A nanobody against para-aminobenzoate synthase component II

The target, para-aminobenzoate synthase component II from Alphaproteobacteria: MFILIDNYDSFTWNLWHFLSDLGARVEIIRNDAATADDIITRAPQGIIVSPGPGTPDDAGITIDLIRAAKGKIPLLGVCLGHQALAVAFGASIMRVDPPVHGKLSMVKRTYSNAVVTDIFANCPEDFPVTRYHSLVVDEATLPDELTVTARTAAGAIMGLSHCQAELHGVQFHPESIASVAGYRILGNFLKICGHDLPDEDTLAALETQILRLDQRFPDQMHA

The starting nanobody: QVQLVESGGGLVQAGGSLRLSCAASGFTEFLNGLAWYRQAPGKEREWVAAIIPIFGSTRYADSVKGRFTISRDNAKNTVYLQMNSLKPEDTAVYYCNVKAIFLDGKLVTYWGQGTQVTVSA

Folding the sequences together gives this model.
Amino acid sequence: MFILIDNYDSFTWNLWHFLSDLGARVEIIRNDAATADDIITRAPQGIIVSPGPGTPDDAGITIDLIRAAKGKIPLLGVCLGHQALAVAFGASIMRVDPPVHGKLSMVKRTYSNAVVTDIFANCPEDFPVTRYHSLVVDEATLPDELTVTARTAAGAIMGLSHCQAELHGVQFHPESIASVAGYRILGNFLKICGHDLPDEDTLAALETQILRLDQRFPDQMHA
Amino acid sequence: QVQLVESGGGLVQAGGSLRLSCAASGFTEFLNGLAWYRQAPGKEREWVAAIIPIFGSTRYADSVKGRFTISRDNAKNTVYLQMNSLKPEDTAVYYCNVKAIFLDGKLVTYWGQGTQVTVSA
């Protein structure tokens, strides 16, 4: 059983659906509907923190939960959740000008021996992702505990992991159809949580279906 | 500007083989997926095979599994369909289908004009 913390995000159901397609049983809890201690006491297999509006300081229990989960429960932060991971360990957030509105970017994995597990395992070295954000982590403030796991070509941080705990973040949206490696990244996180990995045939089916490559009624025939 | 050109169709006896090609040109976008579809006379267009280039993963319709192989030439931006052990039921117009994602995140579908495959008894 997994918990998805909803930061009042318009796309939380997409993230839920991707996780459910991977065989996870997911309960959605809003960031103001429980305490961090309540969530930890439930002892979920893992915690996913959704995107959302505003700053990490405005995201209810999210920062407190990230701190409480360290060394206890694996956690993945998406977009706002990624930023909250950085803030939980002392980093600052800065504005991107102009803000990123639905931009497709190529992301490169960055290797580090300082991370416990690689959430980009079996992903290509470079892969496309969807970005929707006006805020980024200020790299100059990044604490030693957090390691950069992915970047754009321009050097913008797209992934973070804690060096001693299963706390991971991605600035991009793995739940977007344009983020082609989304199922693999989410699946890698579920494996970290002790969930059975989907086999290659299941992953291929999900990836084919989300891209509408195997439709019974192809788009042109229905238009 | 964007073009998909199928080739390799023709007339073949049952048990024979054909190799279809789909050359993709004019794309500036990332190509996220390629597929083959077919349409027999009087029937709806049906999916045959798909490949996701970034992973190299392939999928096949049950009716062609073990007989057809989809592949891609990285250097030529071309997708192939190797069709072996052909049956009269495989007679159809075969269409190349490409899914591309634009910089604004939209998924766009392109179709080729099709190539006729006829399998005689």

The site combines target strands carrying L104 and P128, a hydrophobic loop around V180, and a helix bearing E207, T208 and L211, followed by a charged tail. All three nanobody CDRs and part of the framework meet it. Residues are numbered sequentially, without an antibody scheme. All structures and outcomes here are computed predictions, and real binding may differ.

Per the model, the first candidate, K99R in CDR3, probably impairs recognition of the target. The lysine hydrogen-bonds to the backbone of target R212 and pairs with target D219. Arginine adds a bond to the target's L211 backbone but gives up that salt bridge, apparently a poor exchange. The starting design remains the current lead.

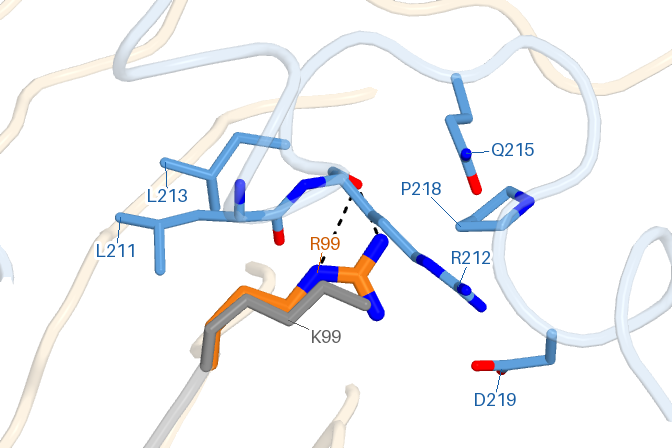
K99R near target L211, R212 and D219, with the old side chain gray, the new one orange and target residues blue. Throughout, dashed lines are the polar contacts of just the one model drawn; the description keeps to bonds found in a majority of the models.

F55M in CDR2 brings a predicted affinity gain. Both side chains lie against target P124, V180, A181 and R184, but methionine leaves target E207, which gains a hydrogen bond from binder S57. A flexible chain may fit here more easily than a rigid ring. The mutation is kept.

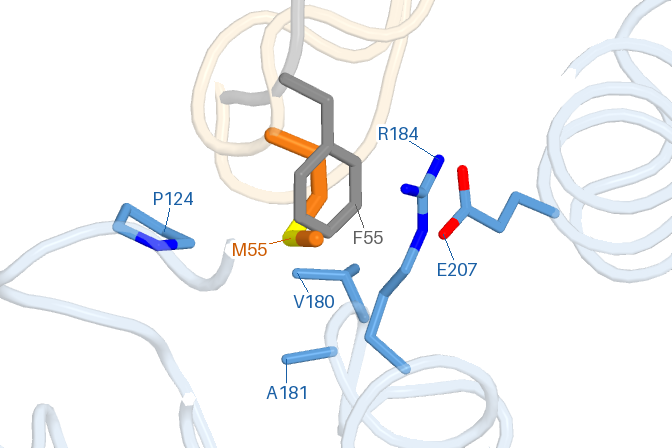
F55M among target P124, V180, A181, R184 and E207.

The candidate combining R59H in CDR2 with G105L in CDR3 is expected to bind more strongly than the current lead. Histidine keeps contact with target A205 and meets R212, losing arginine's salt bridge to D214. Where glycine only grazed target G102, leucine covers G102, K103, L104 and T130, plausibly burying more strand surface. The pose also shifts, and neither mutation can be credited alone. Both are carried forward.

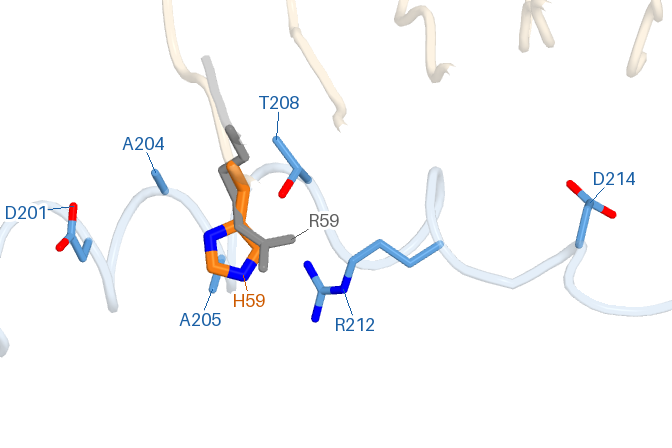
R59H beside target A205, R212 and D214.

According to the model, G33W in CDR1 probably enhances recognition. Glycine scarcely reaches target L211, whereas tryptophan spans target I177, V180, T208, I210 and L211 and hydrogen-bonds to the E207 backbone. The indole seems to fill a largely hydrophobic space between loop and helix while satisfying its own NH group. This candidate becomes the current lead.

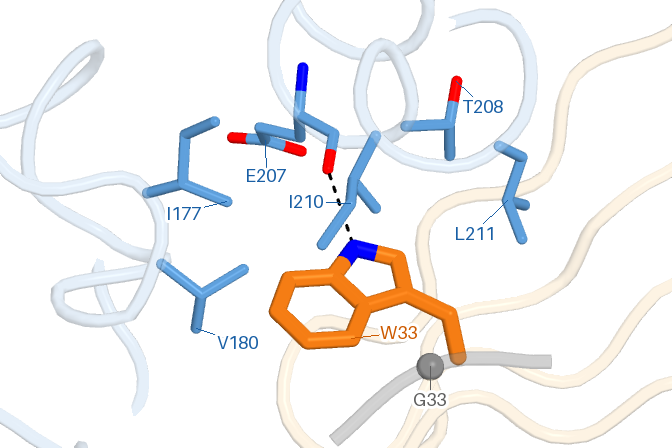
G33W among target I177, V180, E207, T208, I210 and L211.

L105T in CDR3 gives a large predicted affinity loss. In the current lead, leucine touches target G102, K103, L104, T130 and Y132; threonine retains only G102 and K103. The shorter, more polar side chain probably cannot cover this patch, and leucine stays.

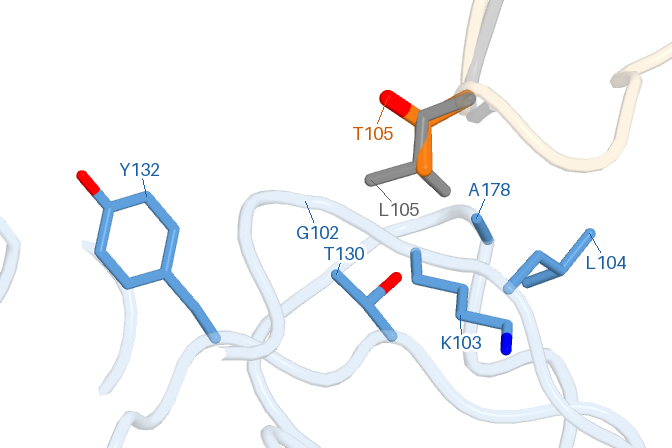
L105T beside target G102, K103, L104, T130 and Y132.

The I52F candidate, altered in CDR2, is expected to bind much more weakly than the current lead. Isoleucine nestles against target V180, E207 and T208, while phenylalanine merely brushes E207. Binder L31 and W33 also lose contacts with the target loop, suggesting that the ring fits badly and disturbs its neighbours. It is discarded.

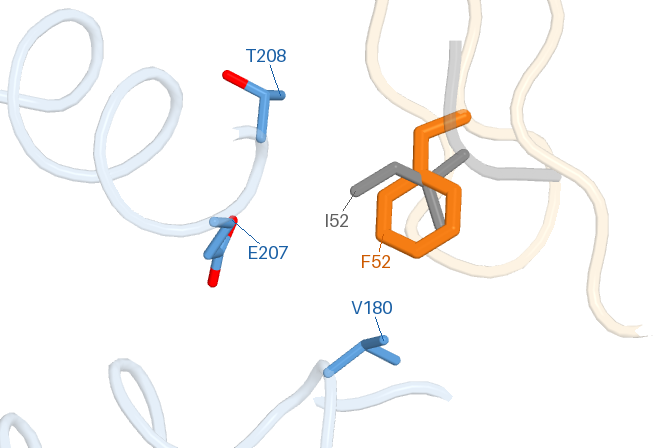
I52F near target V180, E207 and T208.

Per the model, A50M in CDR2 probably impairs recognition severely. Alanine touches target T208, and methionine reaches L211 as well. However, binder W33 loses target I177 and T208, and binder A35 loses target L211. The added bulk appears to displace existing packing, so alanine is retained.

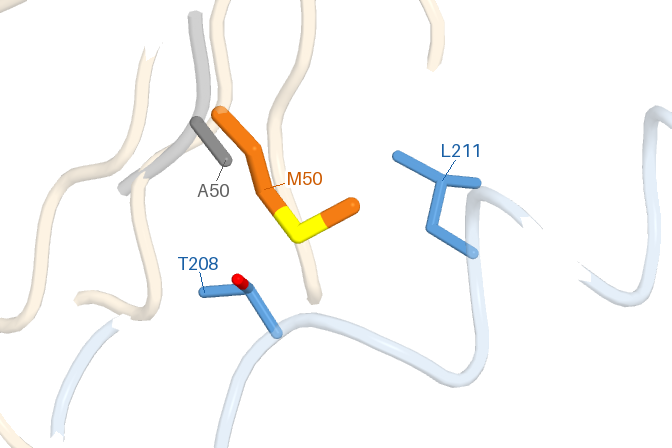
A50M beside target T208 and L211.

At the same position, A50P yields a predicted affinity loss. Proline also touches target T208 and L211, so reaching L211 from here is evidently not enough. The contacts do not explain the decline, though proline's constrained backbone and missing amide hydrogen may suit this strand poorly. Alanine again stays.

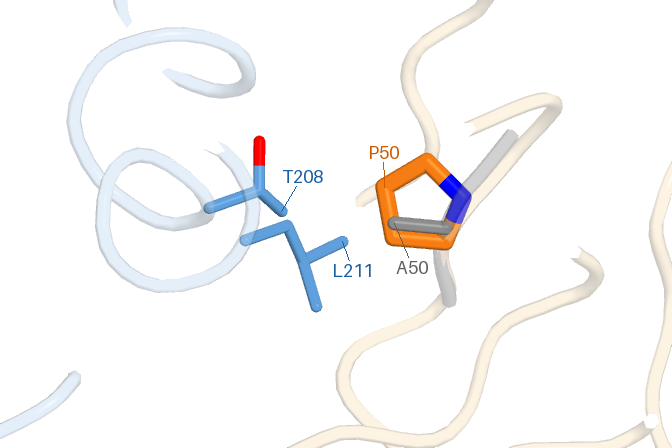
A50P beside target T208 and L211.

The F102M candidate, altered in CDR3, is predicted to bind more weakly than the current lead. Either side chain makes only glancing contact with target L104, leaving the result unexplained by the interface. An effect on the binder loop's shape is possible. Phenylalanine is kept.

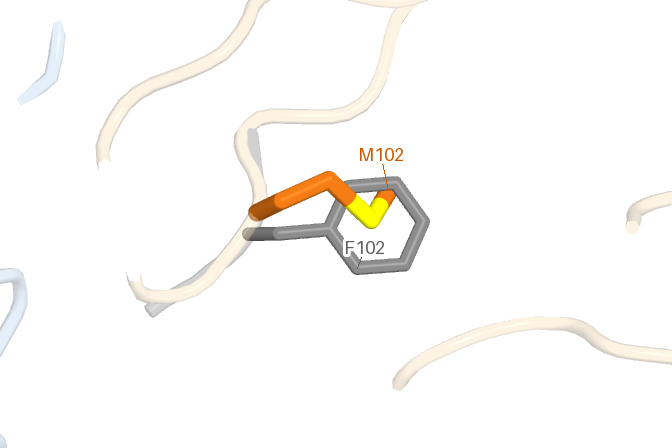
F102M, with no target residue close enough to be drawn.

In the model, I101V with L103F, both in CDR3, probably leaves recognition intact. Binder position 101 trades target A178 for L104. Position 103 keeps its main-chain hydrogen bond to the backbone of target L104, a bond that needs no particular side chain, which may explain the tolerance. The current lead is unchanged.

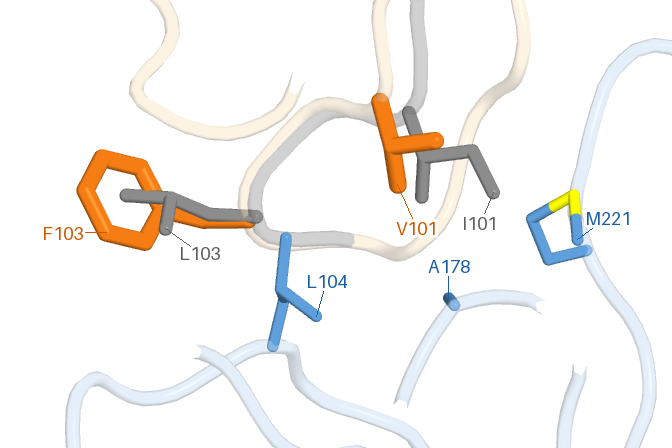
I101V and L103F near target L104, A178 and M221.

Pairing I54Y in CDR2 with K99L in CDR3 produces a large predicted affinity loss. Tyrosine still meets target M106 and P128, and leucine still meets target I210 and L211. Elsewhere, binder A35, A50 and I52 lose target L211, T208 and V180, respectively. The central packing seems to loosen, but the responsibility cannot be divided, and neither mutation is adopted.

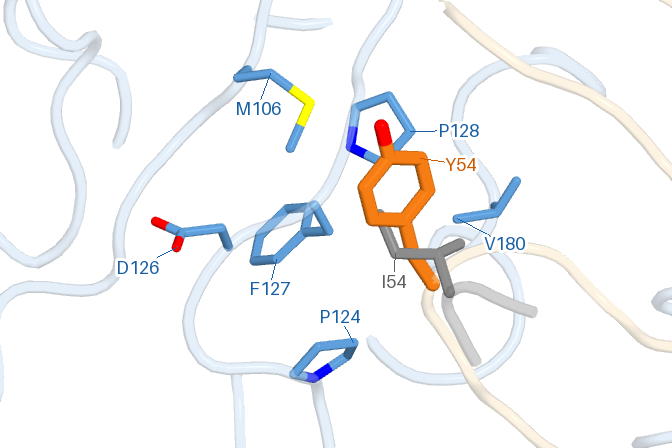
I54Y near target M106, F127 and P128.

The I101L candidate is expected to bind more weakly than the current lead. Leucine keeps isoleucine's contact with target A178 and adds L104, but binder L31 loses target A178, and binder W33 loses target I177 and T208. Moving the side chain's branch point may unsettle these neighbours. Isoleucine remains.

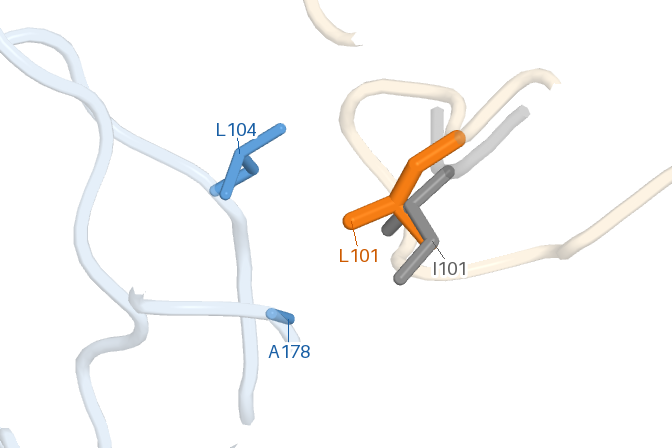
I101L beside target L104 and A178.

Per the model, T109R in CDR3 probably impairs recognition. Threonine has no lasting contact with the target, whereas arginine forms a salt bridge to target D219. That contact does not explain the loss, although an exposed ion pair may fail to repay the cost of shedding water and immobilizing a long side chain. The mutation is dropped.

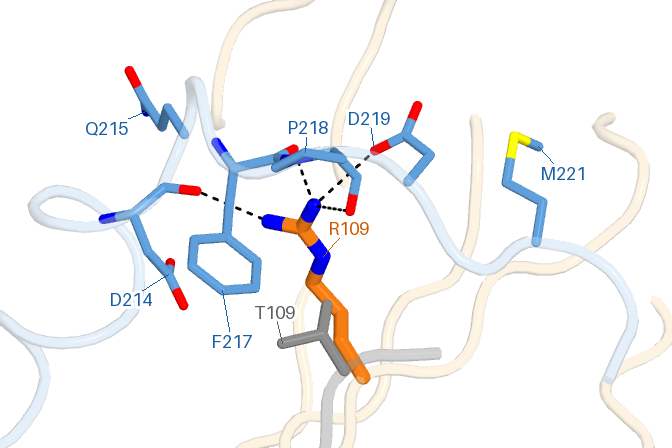
T109R near target F217, P218 and D219.

M55F, restoring the original CDR2 residue, gives a large predicted affinity loss. Phenylalanine keeps methionine's partners and again touches target E207, while binder W33, W47 and A50 lose target I177, R212 and T208, respectively. Methionine is thus favored in both backgrounds, perhaps because the ring forces the surrounding interface to adjust. It stays in place.

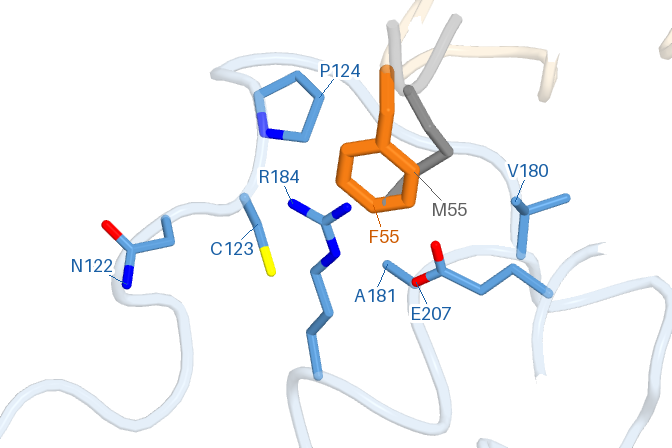
M55F among target P124, V180, A181, R184 and E207.

The best design overall carries G33W, F55M, R59H and G105L. Its interface is confidently modelled, and it is predicted to bind far better than the start.

Its sequence: QVQLVESGGGLVQAGGSLRLSCAASGFTEFLNWLAWYRQAPGKEREWVAAIIPIMGSTHYADSVKGRFTISRDNAKNTVYLQMNSLKPEDTAVYYCNVKAIFLDLKLVTYWGQGTQVTVSA

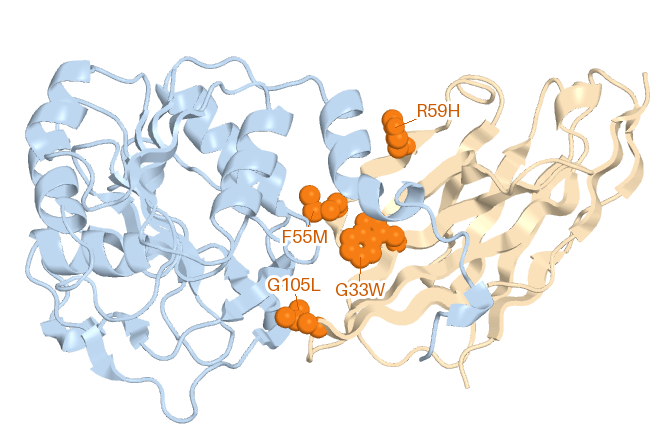
The final complex, with the target pale blue, the binder pale orange and the side chains from G33W, F55M, R59H and G105L as orange spheres.

For this target, the predictions favor closely fitted hydrophobic side chains in adjoining regions. Binder position 33 favors tryptophan bridging the target's I177–V180 loop and E207–L211 helix. Position 55 favors flexible methionine against target P124, V180, A181 and R184, and position 105 favors leucine, long and nonpolar enough to cover target L104, T130 and Y132. Around these, the binder is best served by small A50 and beta-branched I52 and I101, with K99 and F102 retained. Modelled polar links join binder S57 to target E207, binder H59 and K65 to target D201, and the backbones of binder L103 and target L104, though their separate contributions are untested.

The predictions disfavor phenylalanine at binder positions 52 and 55, bulk or proline at 50, a short polar residue at 105, and arginine at 99 or 109. Above all, they disfavor new contacts that come at the expense of the packing around binder W33.